Client: The target is a TfoX N-terminal domain-containing protein from Saprospirales.

Target sequence: MAFSPDYLEFVLEQLEGFGPITHKKMFGGVGFYKDGLMFGGLMNGILHFKVDDQTRPEFIRRGMEPFAHGKTPKKLPTYYQVPVEIIEDRDELTAWAEKAYAAALTGKKK

Starting minibinder: DQIREFRRDQDDLLNSDFGPDEVDFATAMIGELDEDIGDEFLAELDRIEAEFEEGDAGDSRRFKRRIRRAFRKYVRKLIRKLRRRQ

Computed backbone of the complex, before any changes:
């Protein structure tokens, strides 16, 4: 099992302030969606959020690891681990989730 | 059964608006399950992206179809490899 059902429930509870979301199990992980757009997920049992070039530096500065394949990817990773202190603070998690959703909107545009 | 779950996950993703964010997630998850298949999938994605960046940038439906076809191919390879281990 790649994720804890109890942890999934905790994360969903912490995201309640972000508004209505859905989730879908995918290849041993979980994808999180708002308005049909994937903004994050549980990957290797750890919460990750979508990033763009504006938000990625804060994740890197905090030492968060990306979820990506390849030793030297040609593209910068687009999913990073969310710091535990942010996950535990619903207001902060909401703010970070809104930025992740905005990053997902940017990726969706033609 | 893990194989049955992966087939369901493949069908669910392909029946949704399978876009760049799902592609990134799927590539990384496949790579965690099998590094060689993940490498092949990533290389194929790079070739498809290069083809469509040099061509008609406005033809997003053809680009998405190519990506979906590649995804289906590499998940099938993963499932076959998992069956040999069982």

Consultant: Every structure and outcome here is computed by a prediction model, with no binding measured.

Client: The first trial swaps binder L to I at position 13 and D to S at position 39. L13 packs against target M26 and F27, and D39 hydrogen-bonds to target H69. What happens?

Consultant: The pair is predicted to be tolerated, and the starting design remains the baseline. I13 keeps only M26 and S39 has no lasting contact, but binder Q10 reaches F27, perhaps compensating.

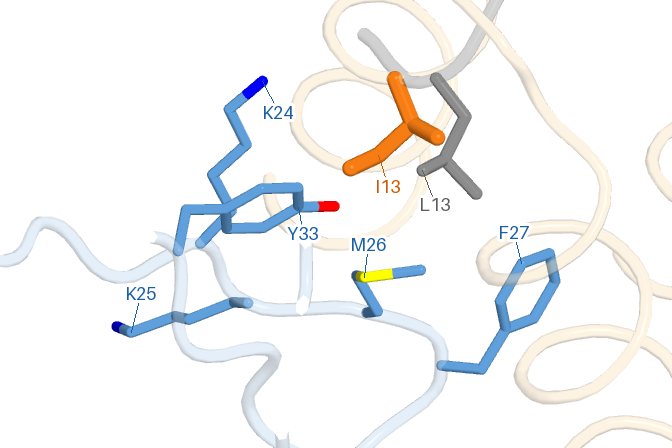
L to I at position 13 near target M26 and F27, with the old side chain gray, the new one orange and target residues blue. Throughout, dashed lines are the polar contacts of just the one model drawn; only those that persist from model to model count as bonds in the text.

Client: What about L to V at position 42? That leucine only grazes target H69.

Consultant: It is predicted to be harmless, and the baseline stays. Valine grazes H69 too, so shortening this marginal side chain seems to cost little.

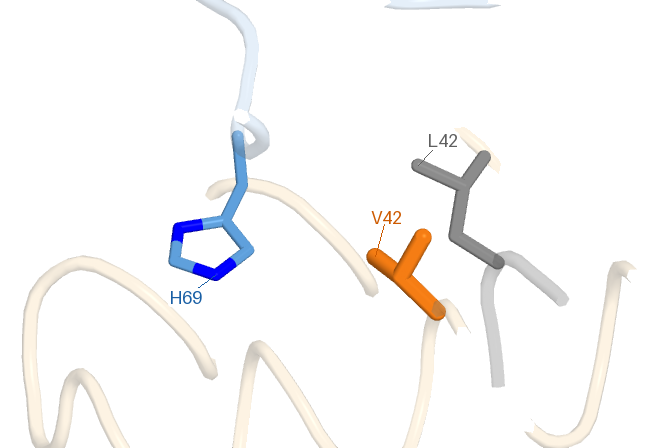
L to V at position 42, beside target H69.

Client: Next come D to L at position 24 and E to R at position 49. D24 hydrogen-bonds to target T78, while E49 makes no regular contact.

Consultant: The modelled interaction gets much stronger, and this becomes the baseline. L24 only brushes target L76, and R49 stays off the interface. Binder D21, E22 and A26 gain packing on target Y79, Y33 and F27 respectively, though binder D39 lets go of target H69. Removing an acid may let the second helix settle better, but neither swap can be credited alone.

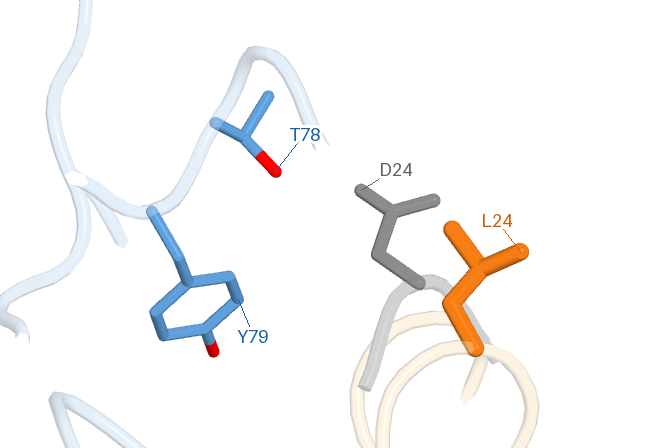
D to L at position 24, near target T78 and Y79.

Client: And D to S at position 9 with L to R at position 13? D9 lies against target K25 and F27, hydrogen-bonding to the F27 backbone, and L13 touches target M26.

Consultant: Together they are predicted to be very damaging, so we keep the baseline. No reliable binding pose emerges. Serine may be too short for that hydrogen bond, or arginine's charge may suit the greasy methionine poorly.

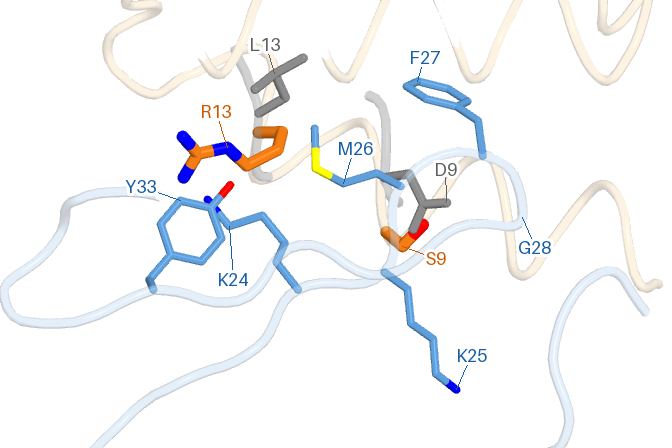
D to S at position 9 and L to R at position 13, laid onto the earlier design's pose near target K25, M26 and F27.

Client: How does M to N at position 29 fare? The methionine sits among target F27, G29, M43 and F67.

Consultant: The modelled interaction gets weaker, and the swap is dropped. N29 hydrogen-bonds to target N44, the binder shifts, and its D21 loses the salt bridge to target K50. A short polar side chain probably cannot fill this hydrophobic site.

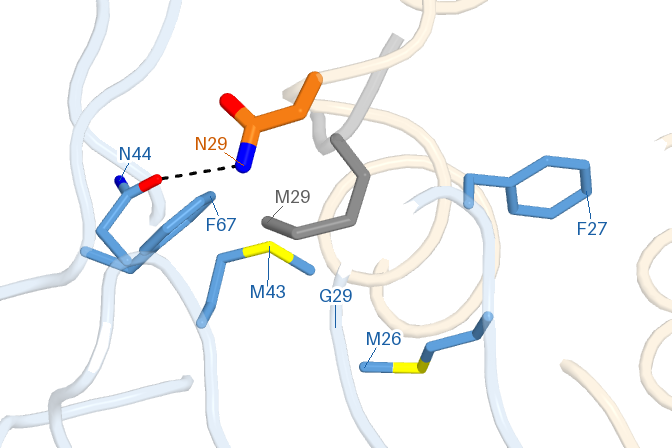
M to N at position 29, among target F27, M43, N44 and F67.

Client: Take D to H at position 21 and E to D at position 32. D21 forms a salt bridge with target K50 and packs on target Y79. E32 rests on target N44 and H69 and hydrogen-bonds to the target's G70 backbone.

Consultant: This combination is predicted to be severely harmful and is discarded. The model cannot place the binder with confidence. Histidine removes the negative charge facing K50, and aspartate shortens the reach toward G70; either could be responsible.

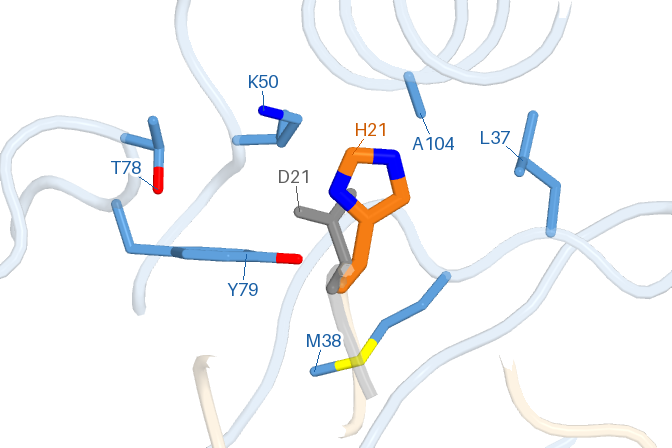
D to H at position 21, near target M38, K50 and Y79.

Client: What of D to T at position 12 and L to M at position 33? D12 just skims target K24, and L33 packs against target F27.

Consultant: Here the modelled interaction gets far weaker, leaving the baseline in place. Neither new residue holds a contact. Binder V75 also leaves F27, and binder M29 loses target G29 and M43. Leucine may brace the hydrophobic cluster better than flexible methionine, though the threonine could contribute.

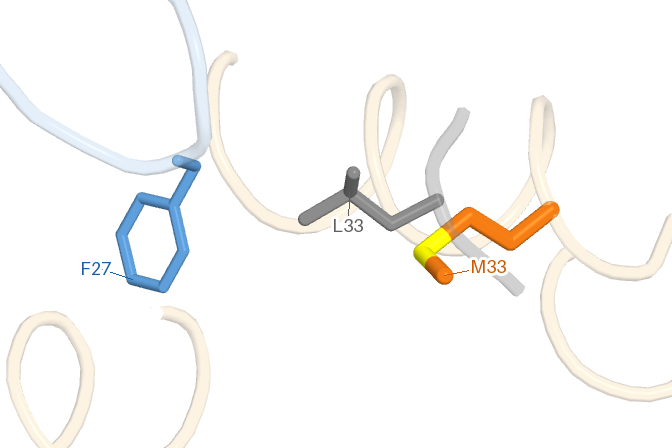
L to M at position 33, beside target F27.

Client: Now E to Q at position 22 and E to M at position 35. E22 touches target M26, Y33 and M38. E35 lies along target G70 and K71, hydrogen-bonding to the target backbone at K71 and T72.

Consultant: The pair is predicted to be highly damaging and is not kept. Q22 retains Y33 and M38, but M35 loses its hold on the loop. Methionine cannot replace a carboxylate's hydrogen bonds, a plausible cause, although both positions lose their charge.

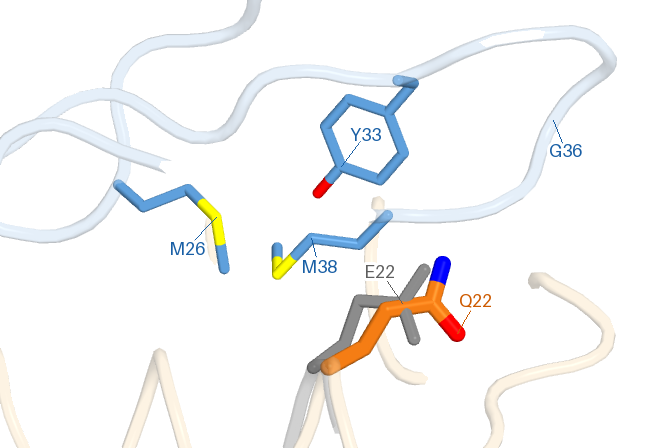
E to Q at position 22, near target M26, Y33 and M38.

Client: Consider D to N at position 9 with D to R at position 21. D9 contacts target K25 and F27, including the F27 backbone, while D21 contacts target Y79 and pairs with target K50.

Consultant: The modelled interaction gets much weaker, so the baseline stands. There is no trustworthy pose to inspect. Arginine would put a positive charge near K50, and asparagine removes an acid beside K25, but their effects cannot be separated.

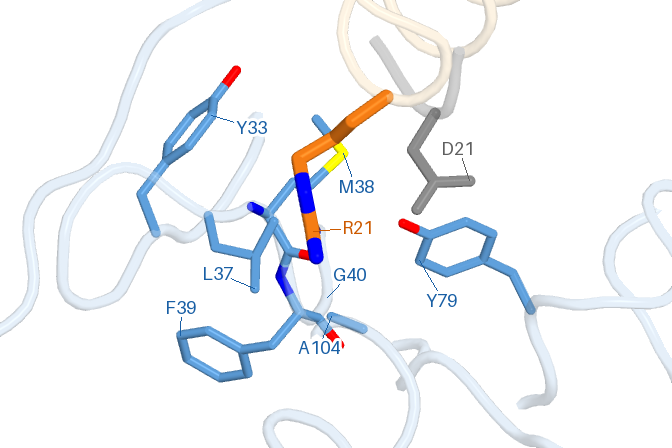
D to R at position 21, laid onto the earlier design's pose near target Y33, M38 and Y79.

Client: What does I to L at position 79 do? This binder isoleucine, in the fourth helix, has no consistent target contact.

Consultant: It is predicted to be advantageous and joins the baseline. L79 also stays clear of the target, yet binder E22 gains a salt bridge with target K24. Leucine generally favors helices more than isoleucine does, so the benefit may come indirectly through the binder's fold.

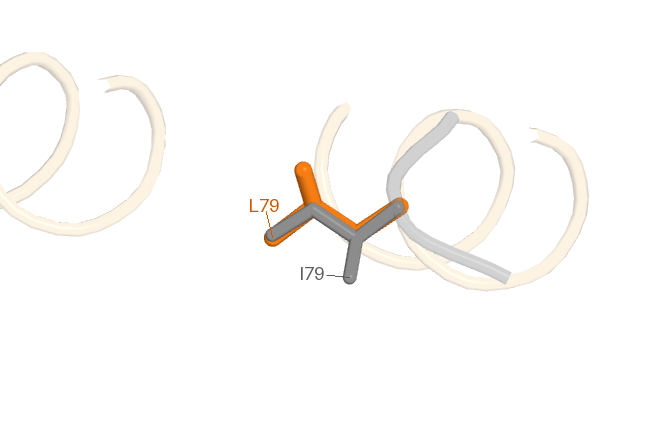
I to L at position 79, with no target residue close enough to draw.

Client: And D to E at position 46, in the third helix and off the interface?

Consultant: The modelled interaction is essentially unchanged, as is the baseline. E46 keeps the charge and likewise finds no partner on the target.

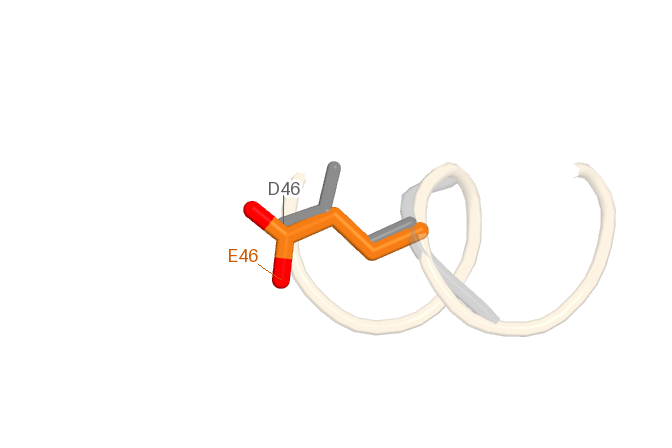
D to E at position 46, with no target residue in range.

Client: In the same helix, what about A to E at position 43? The alanine has no regular target contact.

Consultant: That swap is predicted to be harmful and is set aside. E43 makes no contact either, but binder L13 loses target K24, and binder D21 loses packing on target M38 and K50. The contacts do not explain how the effect travels.

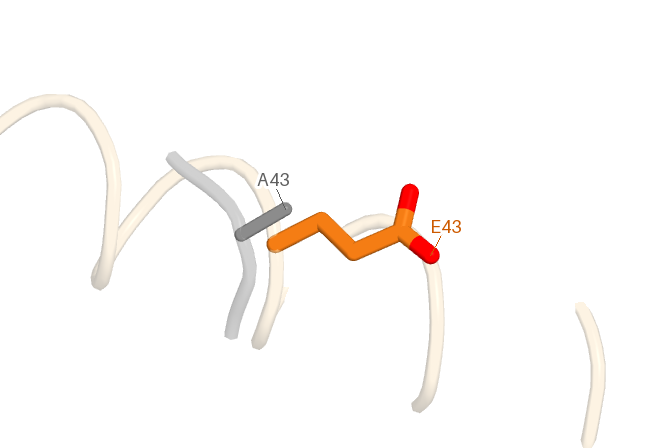
A to E at position 43, with no target residue nearby.

Client: Next, F to Y at position 6 and A to Y at position 57. F6 packs on target F27, and A57 sits in a loop without contacting the target.

Consultant: Both together are predicted to be tolerated, with no change of baseline. Y6 still meets F27 and Y57 finds no partner, while binder D21 loses packing on target Y79. An aromatic ring at position 6 seems to serve with or without a hydroxyl.

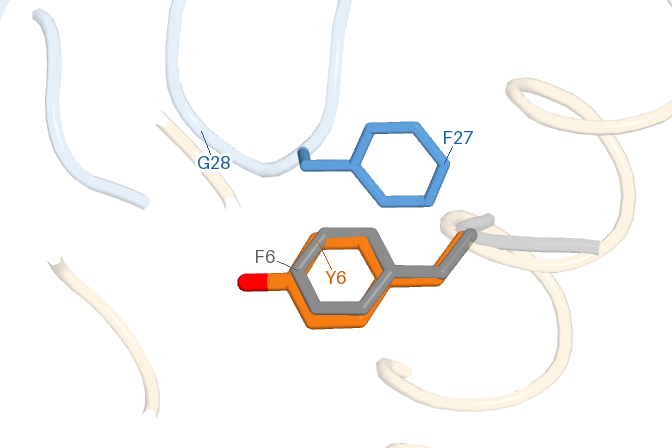
F to Y at position 6, beside target F27 and G28.

Client: How about G to S at position 31? The binder's glycine lightly touches target H69 and G70.

Consultant: The modelled interaction gets weaker, so glycine stays. S31 hydrogen-bonds to H69, but binder F25 trades target M26 and G29 for target F67, and binder E22 loses its salt bridge to target K24. Even a small side chain here may nudge the helix out of place.

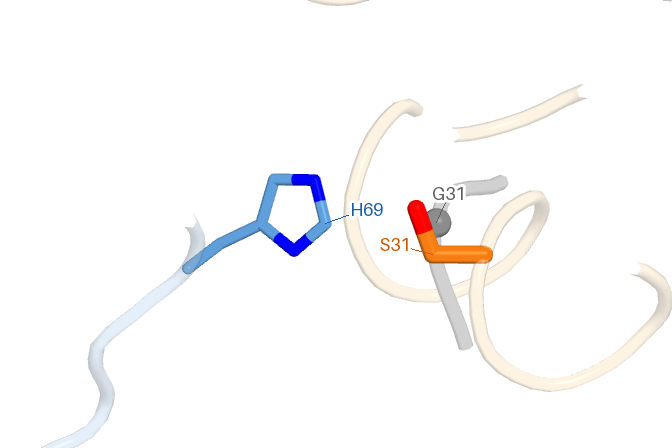
G to S at position 31, next to target H69.

Client: Suppose G to T at position 19 accompanies M to N at position 29. G19 is a loop residue without steady contact, and M29 packs on target F27, G29, M43 and F67.

Consultant: They are predicted to be very harmful, and neither is kept. T19 finds no partner, while N29 hydrogen-bonds to the F27 backbone. The pose shifts, and binder L13 leaves target K24 and M26. Lost hydrophobic packing is again a likely cause, and replacing a flexible loop glycine may add strain.

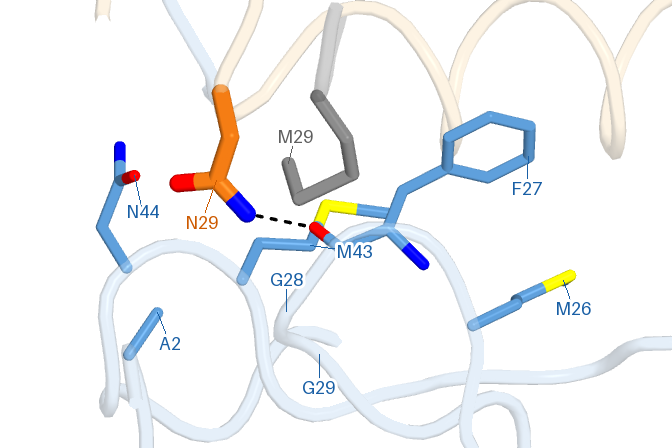
M to N at position 29, near target M26, F27, M43 and N44.

Client: What about L to I at position 13 with A to S at position 26? L13 touches target K24 and M26, and A26 packs on target F27.

Consultant: The pair is predicted to be damaging, so the baseline holds. I13 keeps only M26, S26 still meets F27, and binder E22 loses its salt bridge to K24. A hydroxyl may suit that ring poorly, but the isoleucine cannot be cleared, since it was tolerated in a different background.

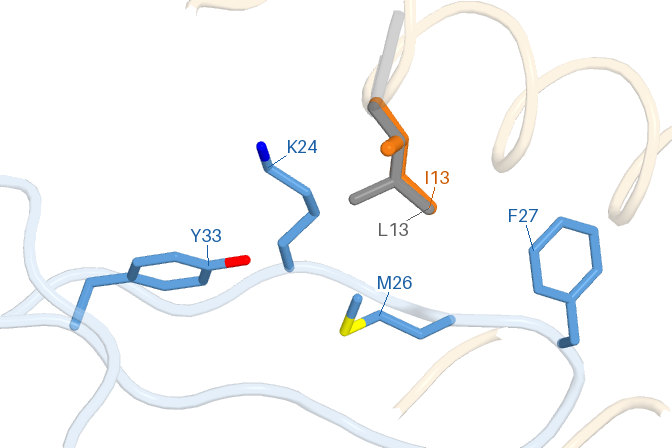
L to I at position 13, near target K24, M26 and F27.

Client: And A to V at position 26 alone, where alanine rests on target F27?

Consultant: The modelled interaction gets weaker, and alanine is retained. V26 adds target M26, but binder D21, E22 and F25 lose contacts with target M38, K24 and G29 respectively. The branched side chain probably crowds a spot suited to alanine.

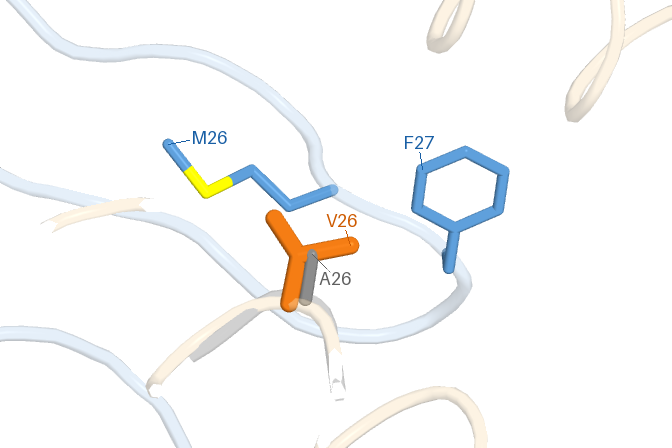
A to V at position 26, beside target M26 and F27.

Client: Which design is best overall?

Consultant: The one carrying D to L at position 24, E to R at position 49 and I to L at position 79. Its modelled interaction is much stronger than the starting design's, with a confidently predicted interface.

Final sequence: DQIREFRRDQDDLLNSDFGPDEVLFATAMIGELDEDIGDEFLAELDRIRAEFEEGDAGDSRRFKRRIRRAFRKYVRKLLRKLRRRQ

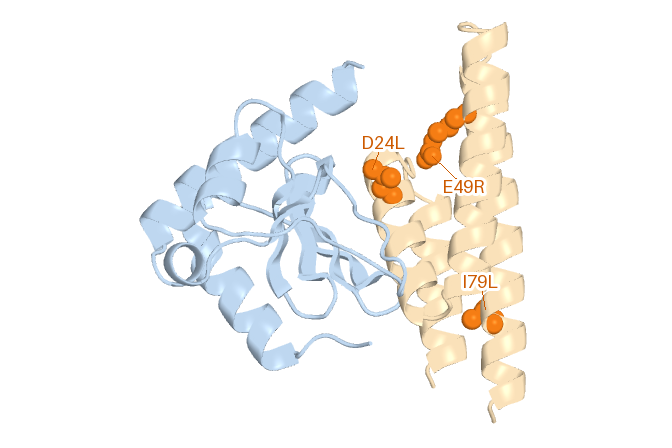
The whole final complex, with the target pale blue, the binder pale orange and side chains that differ from the start as orange spheres.

Client: So what does this target want from a binder?

Consultant: The predictions favor a hydrophobic cradle for target F27, built from binder F6, A26, M29, I30, L33, F71 and V75. Beside it, binder L13 and F25 cover target M26, and F25 and M29 reach target M43. Position 6 accepts either phenylalanine or tyrosine, 29 seems to need a long nonpolar side chain, and 26 and 31 do best as alanine and glycine.

Around that core, they favor acids. Binder D21 and E22 pair with target K50 and K24, while binder D9, E32 and E35 hydrogen-bond to the target backbone at F27, G70, and K71 and T72 respectively. The evidence for these acids comes from paired swaps, so their individual worth is uncertain.

The predictions argue against removing those charges, putting a polar residue at 29, or enlarging 26 or 31, even when that adds a contact. Positions off the interface also deserve care, since the model favors leucine at 79 and disfavors glutamate at 43.